# Substitutions in a minibinder designed against a PD-(D/E)XK nuclease domain-containing protein

Target, from Gammaproteobacteria bacterium AqS3: MNGEGNGNGGPGGDTSSGGKFENKVIRKAIRILRKNGYRFNKTGVKNVHTVMLGEKHVATICRERAFPKYLKCKKIDCRKLLGKEYWPDAVVIHEEQRMLYIIEAKSQTQGGSVDEKLQTCDFKKRQFKVLAKHLQMRNAEYIYVLEEAWFRNKTFYDEVFKYIKWVGCDYHFDEIPLAQMGLYDTQPDS

Starting binder, 91 residues: MAKVTLSDGSEVDAFVLPLPDDRPILFVEVASDSSLDALLAKGQIVTIETDDPDVPNGRYRITRAFRANKAPGEEDDEDVLSYFNLFVKKI

Structure prediction before any mutation:
Amino acid sequence: MNGEGNGNGGPGGDTSSGGKFENKVIRKAIRILRKNGYRFNKTGVKNVHTVMLGEKHVATICRERAFPKYLKCKKIDCRKLLGKEYWPDAVVIHEEQRMLYIIEAKSQTQGGSVDEKLQTCDFKKRQFKVLAKHLQMRNAEYIYVLEEAWFRNKTFYDEVFKYIKWVGCDYHFDEIPLAQMGLYDTQPDS
Amino acid sequence: MAKVTLSDGSEVDAFVLPLPDDRPILFVEVASDSSLDALLAKGQIVTIETDDPDVPNGRYRITRAFRANKAPGEEDDEDVLSYFNLFVKKI
Repeated sequence: MNGEGNGNGGPGGDTSSGGKFENKVIRKAIRILRKNGYRFNKTGVKNVHTVMLGEKHVATICRERAFPKYLKCKKIDCRKLLGKEYWPDAVVIHEEQRMLYIIEAKSQTQGGSVDEKLQTCDFKKRQFKVLAKHLQMRNAEYIYVLEEAWFRNKTFYDEVFKYIKWVGCDYHFDEIPLAQMGLYDTQPDS
Repeated sequence: MAKVTLSDGSEVDAFVLPLPDDRPILFVEVASDSSLDALLAKGQIVTIETDDPDVPNGRYRITRAFRANKAPGEEDDEDVLSYFNLFVKKI
């Protein structure tokens, strides 16, 4: 359901704007997957769903910064392992591929320096790779989903984008990269 | 599990996810990936053998390939596994 009007009044305002973009891209991805045979089942943990294709448990999605709750259910003490907790916007645990996909949605808001936050991806990916090993996953990918209207065609970000790729992370505009994540190819003939 | 025969005759194991549109996804993990980049590229033909009734045995063309991202210094590290997501179409 569209909770856009209710969630946008938080402290600072900027977090609410990021929440709108995050919800937009995640809901679009879920809609695409549902149209193509995927079902999303509740797990008893809020914002954590199993992603099913027929009887196959293909993935688990943690939305709305629910990943720490998922880790708790797996008896993984993130503070003990890493010294702090990380609250990514969304995480997709691909059960068949055994890959952890960290999704950070970024839109420009008036109250923050998003460019500096984009430069922390390498360290965060390394931290999530530790968590991935404790979840018996093969590896972790760290992916920014950037609001195109703000980030495209701004010269400053060209070097930031090169850095993101150079350190083994990734970024995409406006869409969660379902094909890269091994879930569905929206452009099979491109 | 499926056995995937590459165009040079070599074989890799893959997990297979059948999709409703007859376009299965192959998940390949290997210890070294330099020669496999070319063999698993878009346009390459592979042969799939599997017991999954939703994935007919036969020849498939790779329509898209995604390799896991690597940080600097990982390109030649033999302990760093290469992961490929392959979208294929039967031919």

The site combined nonpolar target side chains, including Leu53, Val58, Met99 and Trp166, with polar and charged ones, including Gln97, Lys129, Arg138, Glu141 and Asp185. The binder met it mainly with β-strands and loops. All structures were predicted by computation, and all outcomes reflect assessments of those modelled interfaces rather than measurements. Each candidate was built on and compared with the baseline, the best design up to that point.

## 1. D21L and N85Y

With D21L and N85Y, the modelled interface deteriorated sharply, and the binder could not be reliably placed. Binder Asp21, in a loop, had made no persistent contact, whereas strand residue Asn85 had hydrogen-bonded to target Gln97 and the Gln180 backbone. Tyrosine may have been too bulky there, although neither substitution was isolated.

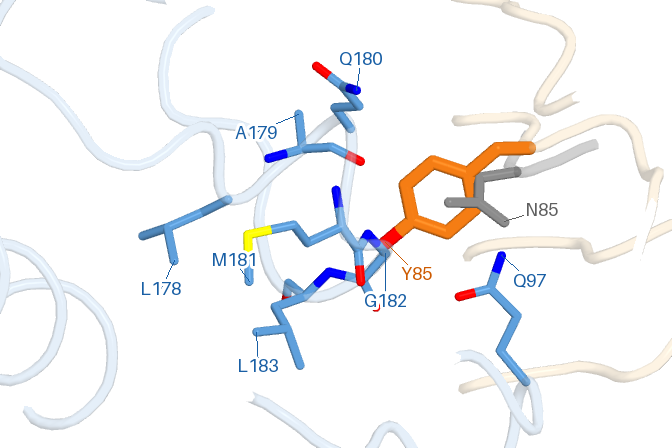
N85Y laid onto the earlier pose near target Gln97 and Gln180, with the old side chain gray, the new one orange and target residues blue. Throughout, dashed lines are the polar contacts of just the one model drawn; the text counts only contacts that most of the models share.

## 2. E29R and N85P

E29R with N85P ranked far worse, leaving the binding mode uncertain. Binder Glu29, on a strand, had formed a salt bridge with target Arg138, which arginine cannot do. Proline lacks the amide of binder Asn85 and tends to disrupt strands, so either change could have contributed.

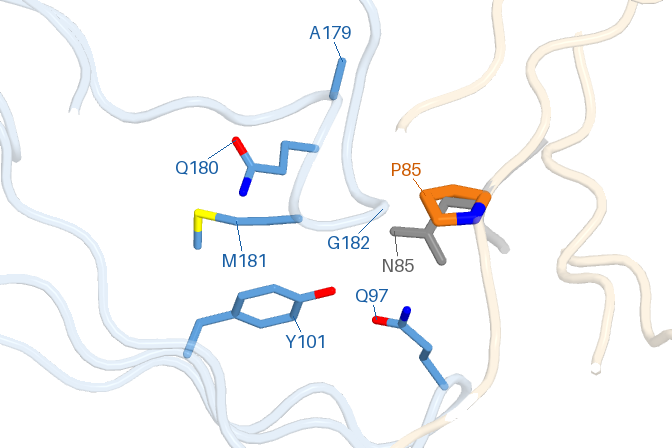
N85P laid onto the earlier pose near target Gln97 and Gln180.

## 3. L17S and I25W

Combining L17S and I25W was predicted to be strongly deleterious, and no dependable placement emerged. On the binder's strands, Leu17 had rested against target Leu53 and Val58, and Ile25 against target Leu183. Serine offers little nonpolar surface and tryptophan needs much more room, but their effects could not be separated.

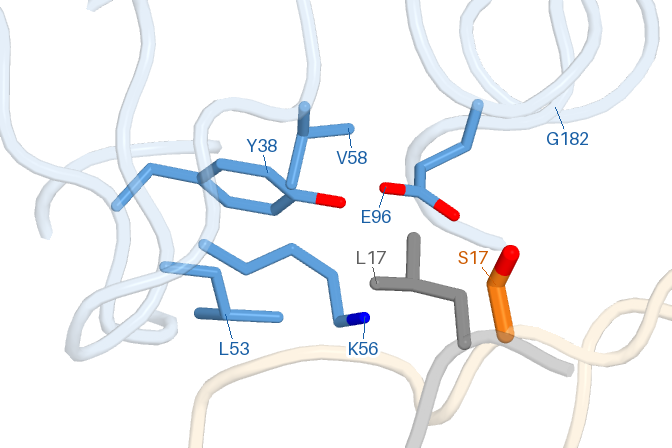
L17S laid onto the earlier pose near target Leu53 and Val58.

## 4. E74D

E74D was predicted to be neutral. Binder Glu74, in a short helix, had formed a salt bridge with target Lys129, whereas the shorter aspartate made no lasting contact. That ion pair apparently contributed little, and the baseline was retained.

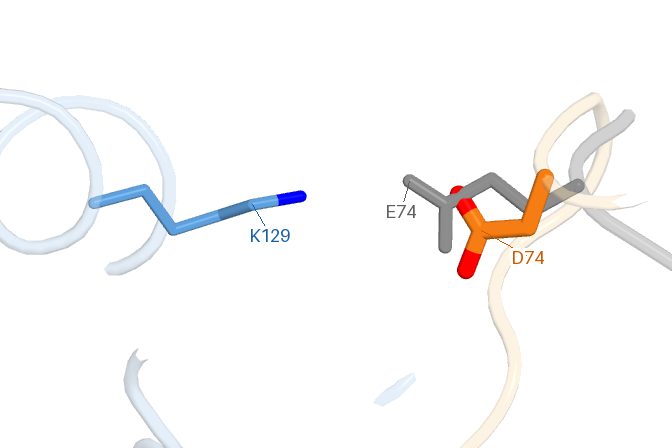
E74D shown with target Lys129.

## 5. K42S and A68L

The candidate carrying K42S and A68L outperformed the starting design in silico. In a binder loop, Ala68 had only grazed target Glu141, while leucine lay against both Glu141 and Met99. Serine at helical position 42 gave up the lysine's hydrogen bond to the target Ser190 backbone. Binder Phe27 also shifted from target His94 and Gly182 toward Met99 and Arg138.

The added nonpolar packing is a plausible explanation, though neither substitution was tested alone. Both entered the baseline.

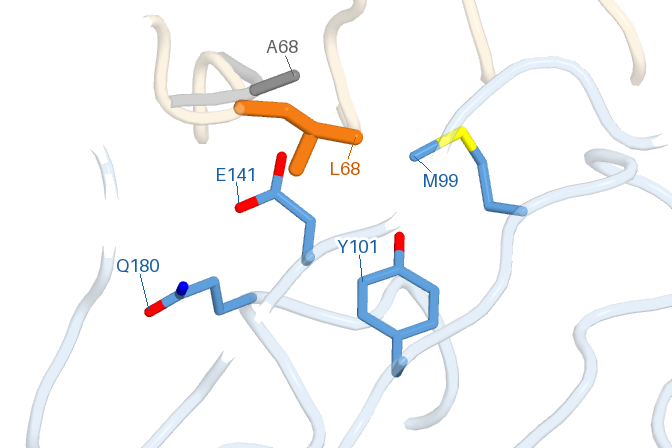
A68L beside target Met99 and Glu141.

## 6. L68I

L68I ranked worse. Isoleucine touched target Met99 and Glu141 just as leucine had, so the contacts did not explain the decline. Branching nearer the backbone may have suited this binder loop less well.

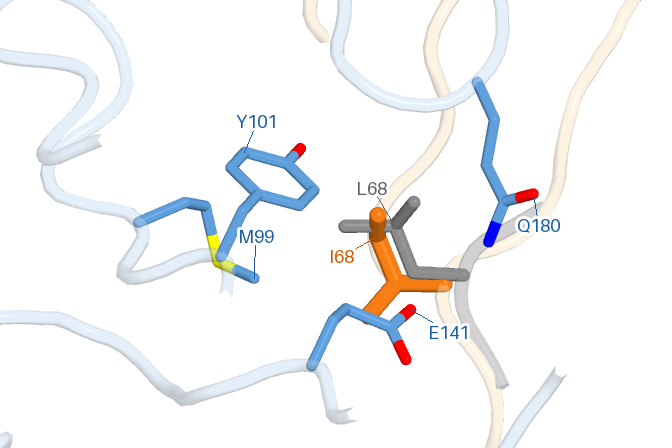
L68I beside target Met99 and Glu141.

## 7. L68Q and N69T

L68Q together with N69T was predicted to diminish binding. Binder Gln68 still touched target Met99 but exchanged Glu141 for Asn139. Next to it, Thr69 kept a backbone hydrogen bond to target Glu141 but lost the one made by the asparagine side chain. A more polar residue beside the target's methionine, the missing bond, or both may have been responsible.

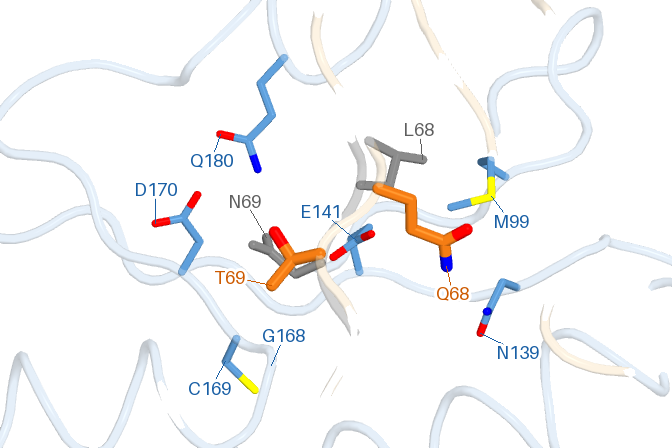
L68Q and N69T near target Met99, Asn139, Glu141 and Gly168.

## 8. N69S and Y83H

The modelled interface deteriorated with N69S and Y83H. Binder Ser69 likewise retained only the backbone hydrogen bond to target Glu141, and neighbouring Leu68 lost touch with that glutamate. On a binder strand, His83 lay against target Arg138, as tyrosine had in the baseline. Looser contact around target Glu141 was a possible cause, but the smaller ring could also have mattered.

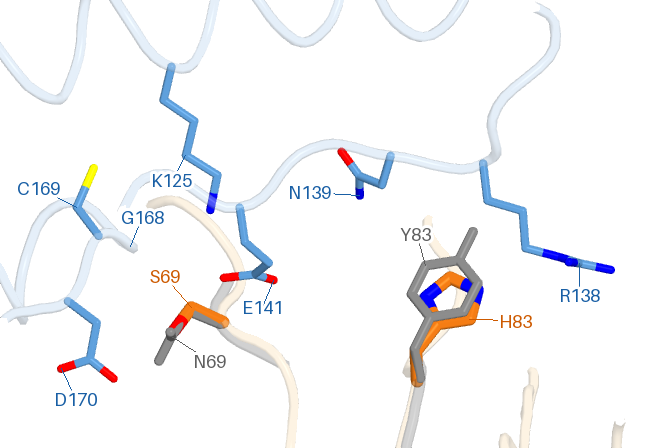
N69S and Y83H near target Arg138, Glu141 and Gly168.

## 9. E29R and E74Q

E29R paired with E74Q underperformed in silico. The binder's salt bridges to target Arg138 and Lys129 both disappeared, and neither new residue made a stable contact. Since the Lys129 bridge had been dispensable in candidate 4, the charge reversal was a possible contributor, though contacts also shifted along binder residues 15–20.

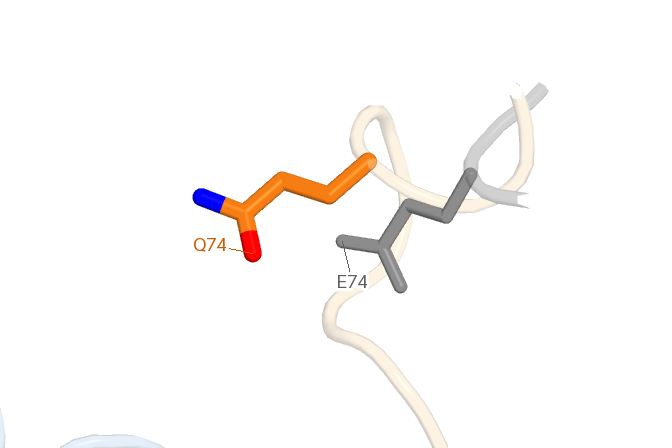
E74Q, with the old binder laid onto the new pose and no target residue near enough to draw.

## 10. F27T

F27T was predicted to be deleterious. The ring of binder Phe27 had reached from its strand to target Gln97, Met99 and Arg138, whereas threonine reached only Gln97. Binder Asn85 also lost a hydrogen bond to target Tyr101 present in the baseline. This position appeared to need a broad nonpolar surface to cover the target's long side chains.

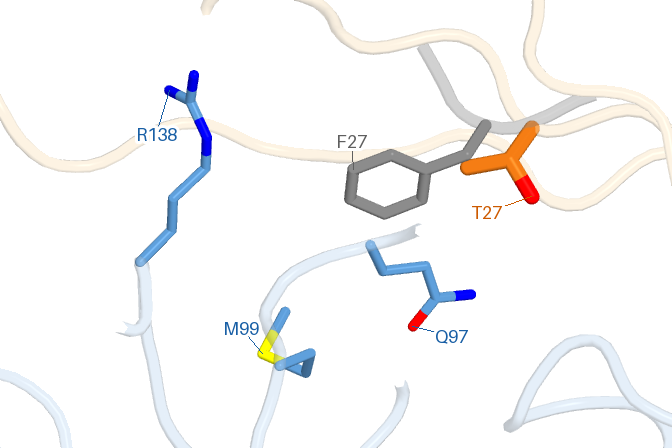
F27T beside target Gln97, Met99 and Arg138.

## 11. N85F

N85F was predicted to diminish binding greatly, and the complex could not be modelled with confidence. Binder Asn85 had touched target Gly182 and hydrogen-bonded to Gln97, Tyr101 and the Gln180 backbone. Phenylalanine cannot supply those bonds and probably crowded the site. This single change suggested that the aromatic ring alone could have accounted for candidate 1.

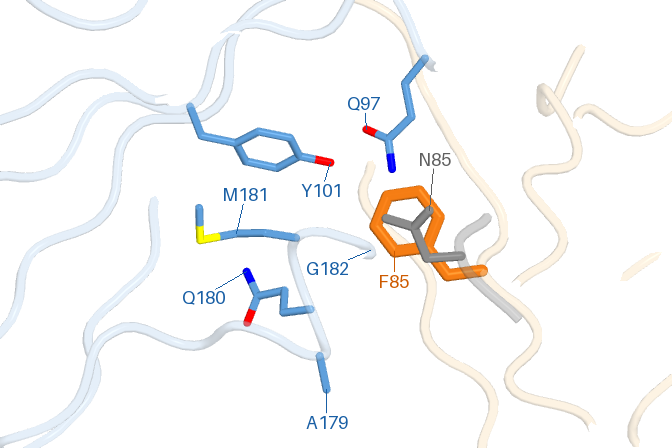
N85F laid onto the earlier pose near target Gln97, Tyr101 and Gln180.

## 12. E29R and N69K

E29R with N69K ranked about level with the baseline. Binder Arg29 again lost contact with target Arg138. Binder Lys69 gave up the hydrogen bonds to target Glu141 but lay alongside that residue and bonded to the Gly168 backbone. Its positive charge near the glutamate may have offset the losses, or those interactions may have mattered little. Neither substitution was kept.

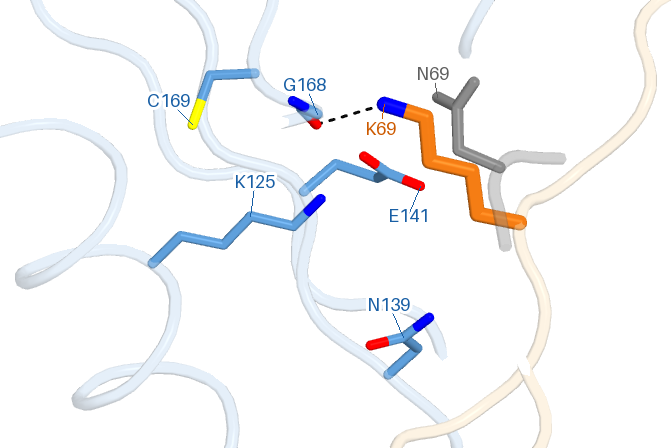
N69K near target Glu141 and Gly168, with the old binder laid onto the new pose.

## 13. P72I and N85T

The modelled interface was comparable after P72I and N85T, so the baseline stood. In the binder's short helix, Ile72 preserved the proline's contacts with target Trp166 and Val167. Binder Thr85 kept the hydrogen bond to target Gln97 but lost those to Tyr101 and Gln180. A small polar residue thus seemed tolerable at position 85, at least alongside Ile72.

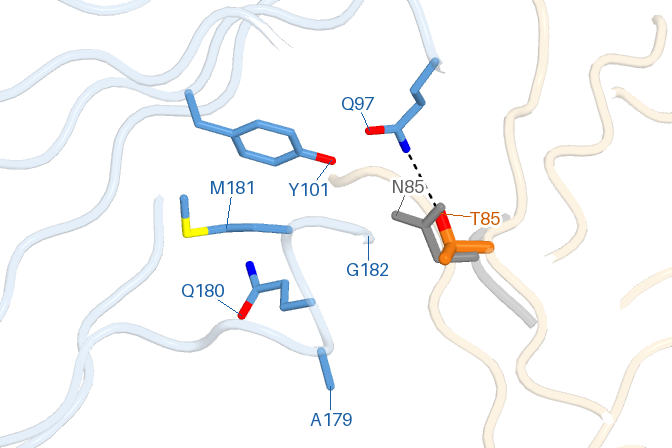
N85T near target Gln97, Tyr101 and Gln180.

## 14. V16L

V16L was predicted to boost binding. Binder Val16, on a strand, had made no consistent contact, and leucine only brushed target Glu96. Its neighbours rearranged, however: binder Leu17 moved from target Leu53, Lys56 and Val58 to His94 and Gln97, while binder Pro18 settled against Leu53. The benefit was therefore probably indirect, arising from a repositioned strand and loop. Leu16 joined the baseline.

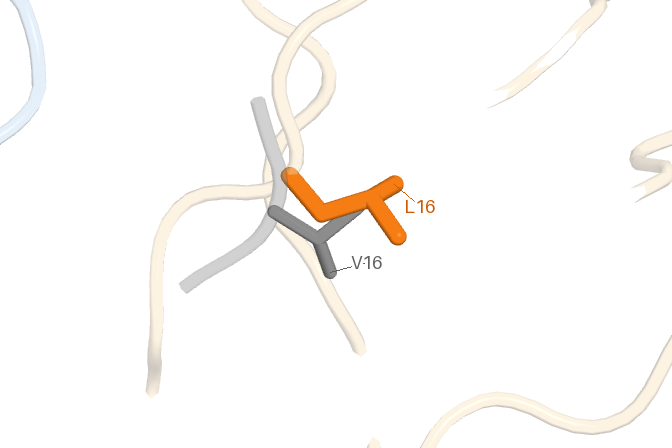
V16L, with no target residue near enough to draw.

## 15. F15R and Y83F

F15R combined with Y83F ranked worse. Binder Phe15, on a strand, had lain against target Arg138; arginine instead touched target Glu96 and brought its positive charge close to Arg138. Binder Phe83 preserved the tyrosine's contact with Arg138, while Asn69 lost a hydrogen bond to target Asp170. Charge repulsion was a plausible cause, although loss of the tyrosine hydroxyl could not be excluded.

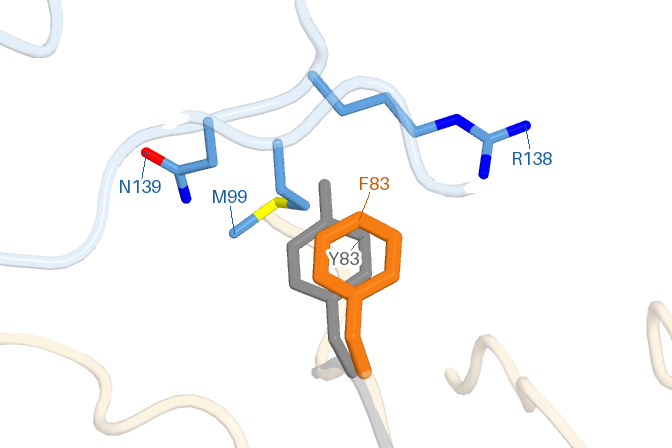
Y83F near target Met99, Arg138 and Asn139.

## 16. R64M and N85T

R64M with N85T underperformed by a wide margin in silico and gave no trustworthy binding mode. Binder Arg64, on a strand, had touched target Gln187 and formed a salt bridge with Asp185, which uncharged methionine cannot replace. Because N85T was tolerated in candidate 13, suspicion fell on R64M, although the backgrounds differed and the two changes may have compounded.

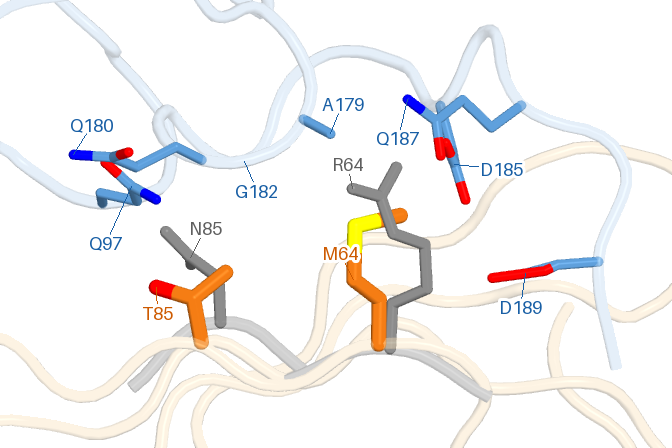
R64M and N85T laid onto the earlier pose near target Gln97, Gln180 and Asp185.

## The final design and what the target favored

The best design overall was candidate 14, carrying V16L, K42S and A68L. It ranked better than the start, and its interface was predicted with confidence.

Final binder: MAKVTLSDGSEVDAFLLPLPDDRPILFVEVASDSSLDALLASGQIVTIETDDPDVPNGRYRITRAFRLNKAPGEEDDEDVLSYFNLFVKKI

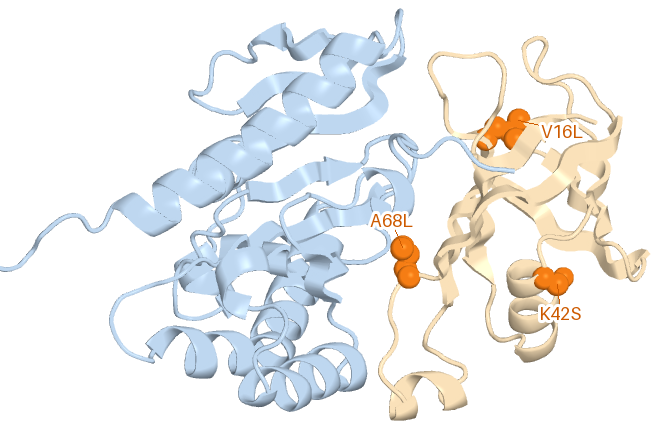
The final complex, with the target pale blue, the binder pale orange and side chains differing from the start as orange spheres.

The predictions favored a small polar residue at binder position 85, with asparagine bonding to target Gln97 and Gln180, and an aromatic ring at 27 against target Gln97 and Arg138. Less directly, they supported binder Arg64 opposite target Asp185. Leucine was preferred to valine at binder position 16 and to isoleucine at 68, although neither leucine was a prominent contact in the final model.

Nonpolar binder residues supplied much of the remaining interface: positions 17–20 covered the target surface around Leu53, His94 and Tyr184, while Phe66 and Phe87 met target Ala179. Evidence was weaker for binder Glu29 and Asn69, which could be replaced together, and the salt bridge from binder Glu74 appeared optional.

The models argued most clearly against an aromatic ring at binder position 85 and shrinking Phe27 to threonine. Paired substitutions also suggested avoiding proline at 85, serine at 17, tryptophan at 25, serine or threonine at 69, and a positive charge at 15 beside target Arg138.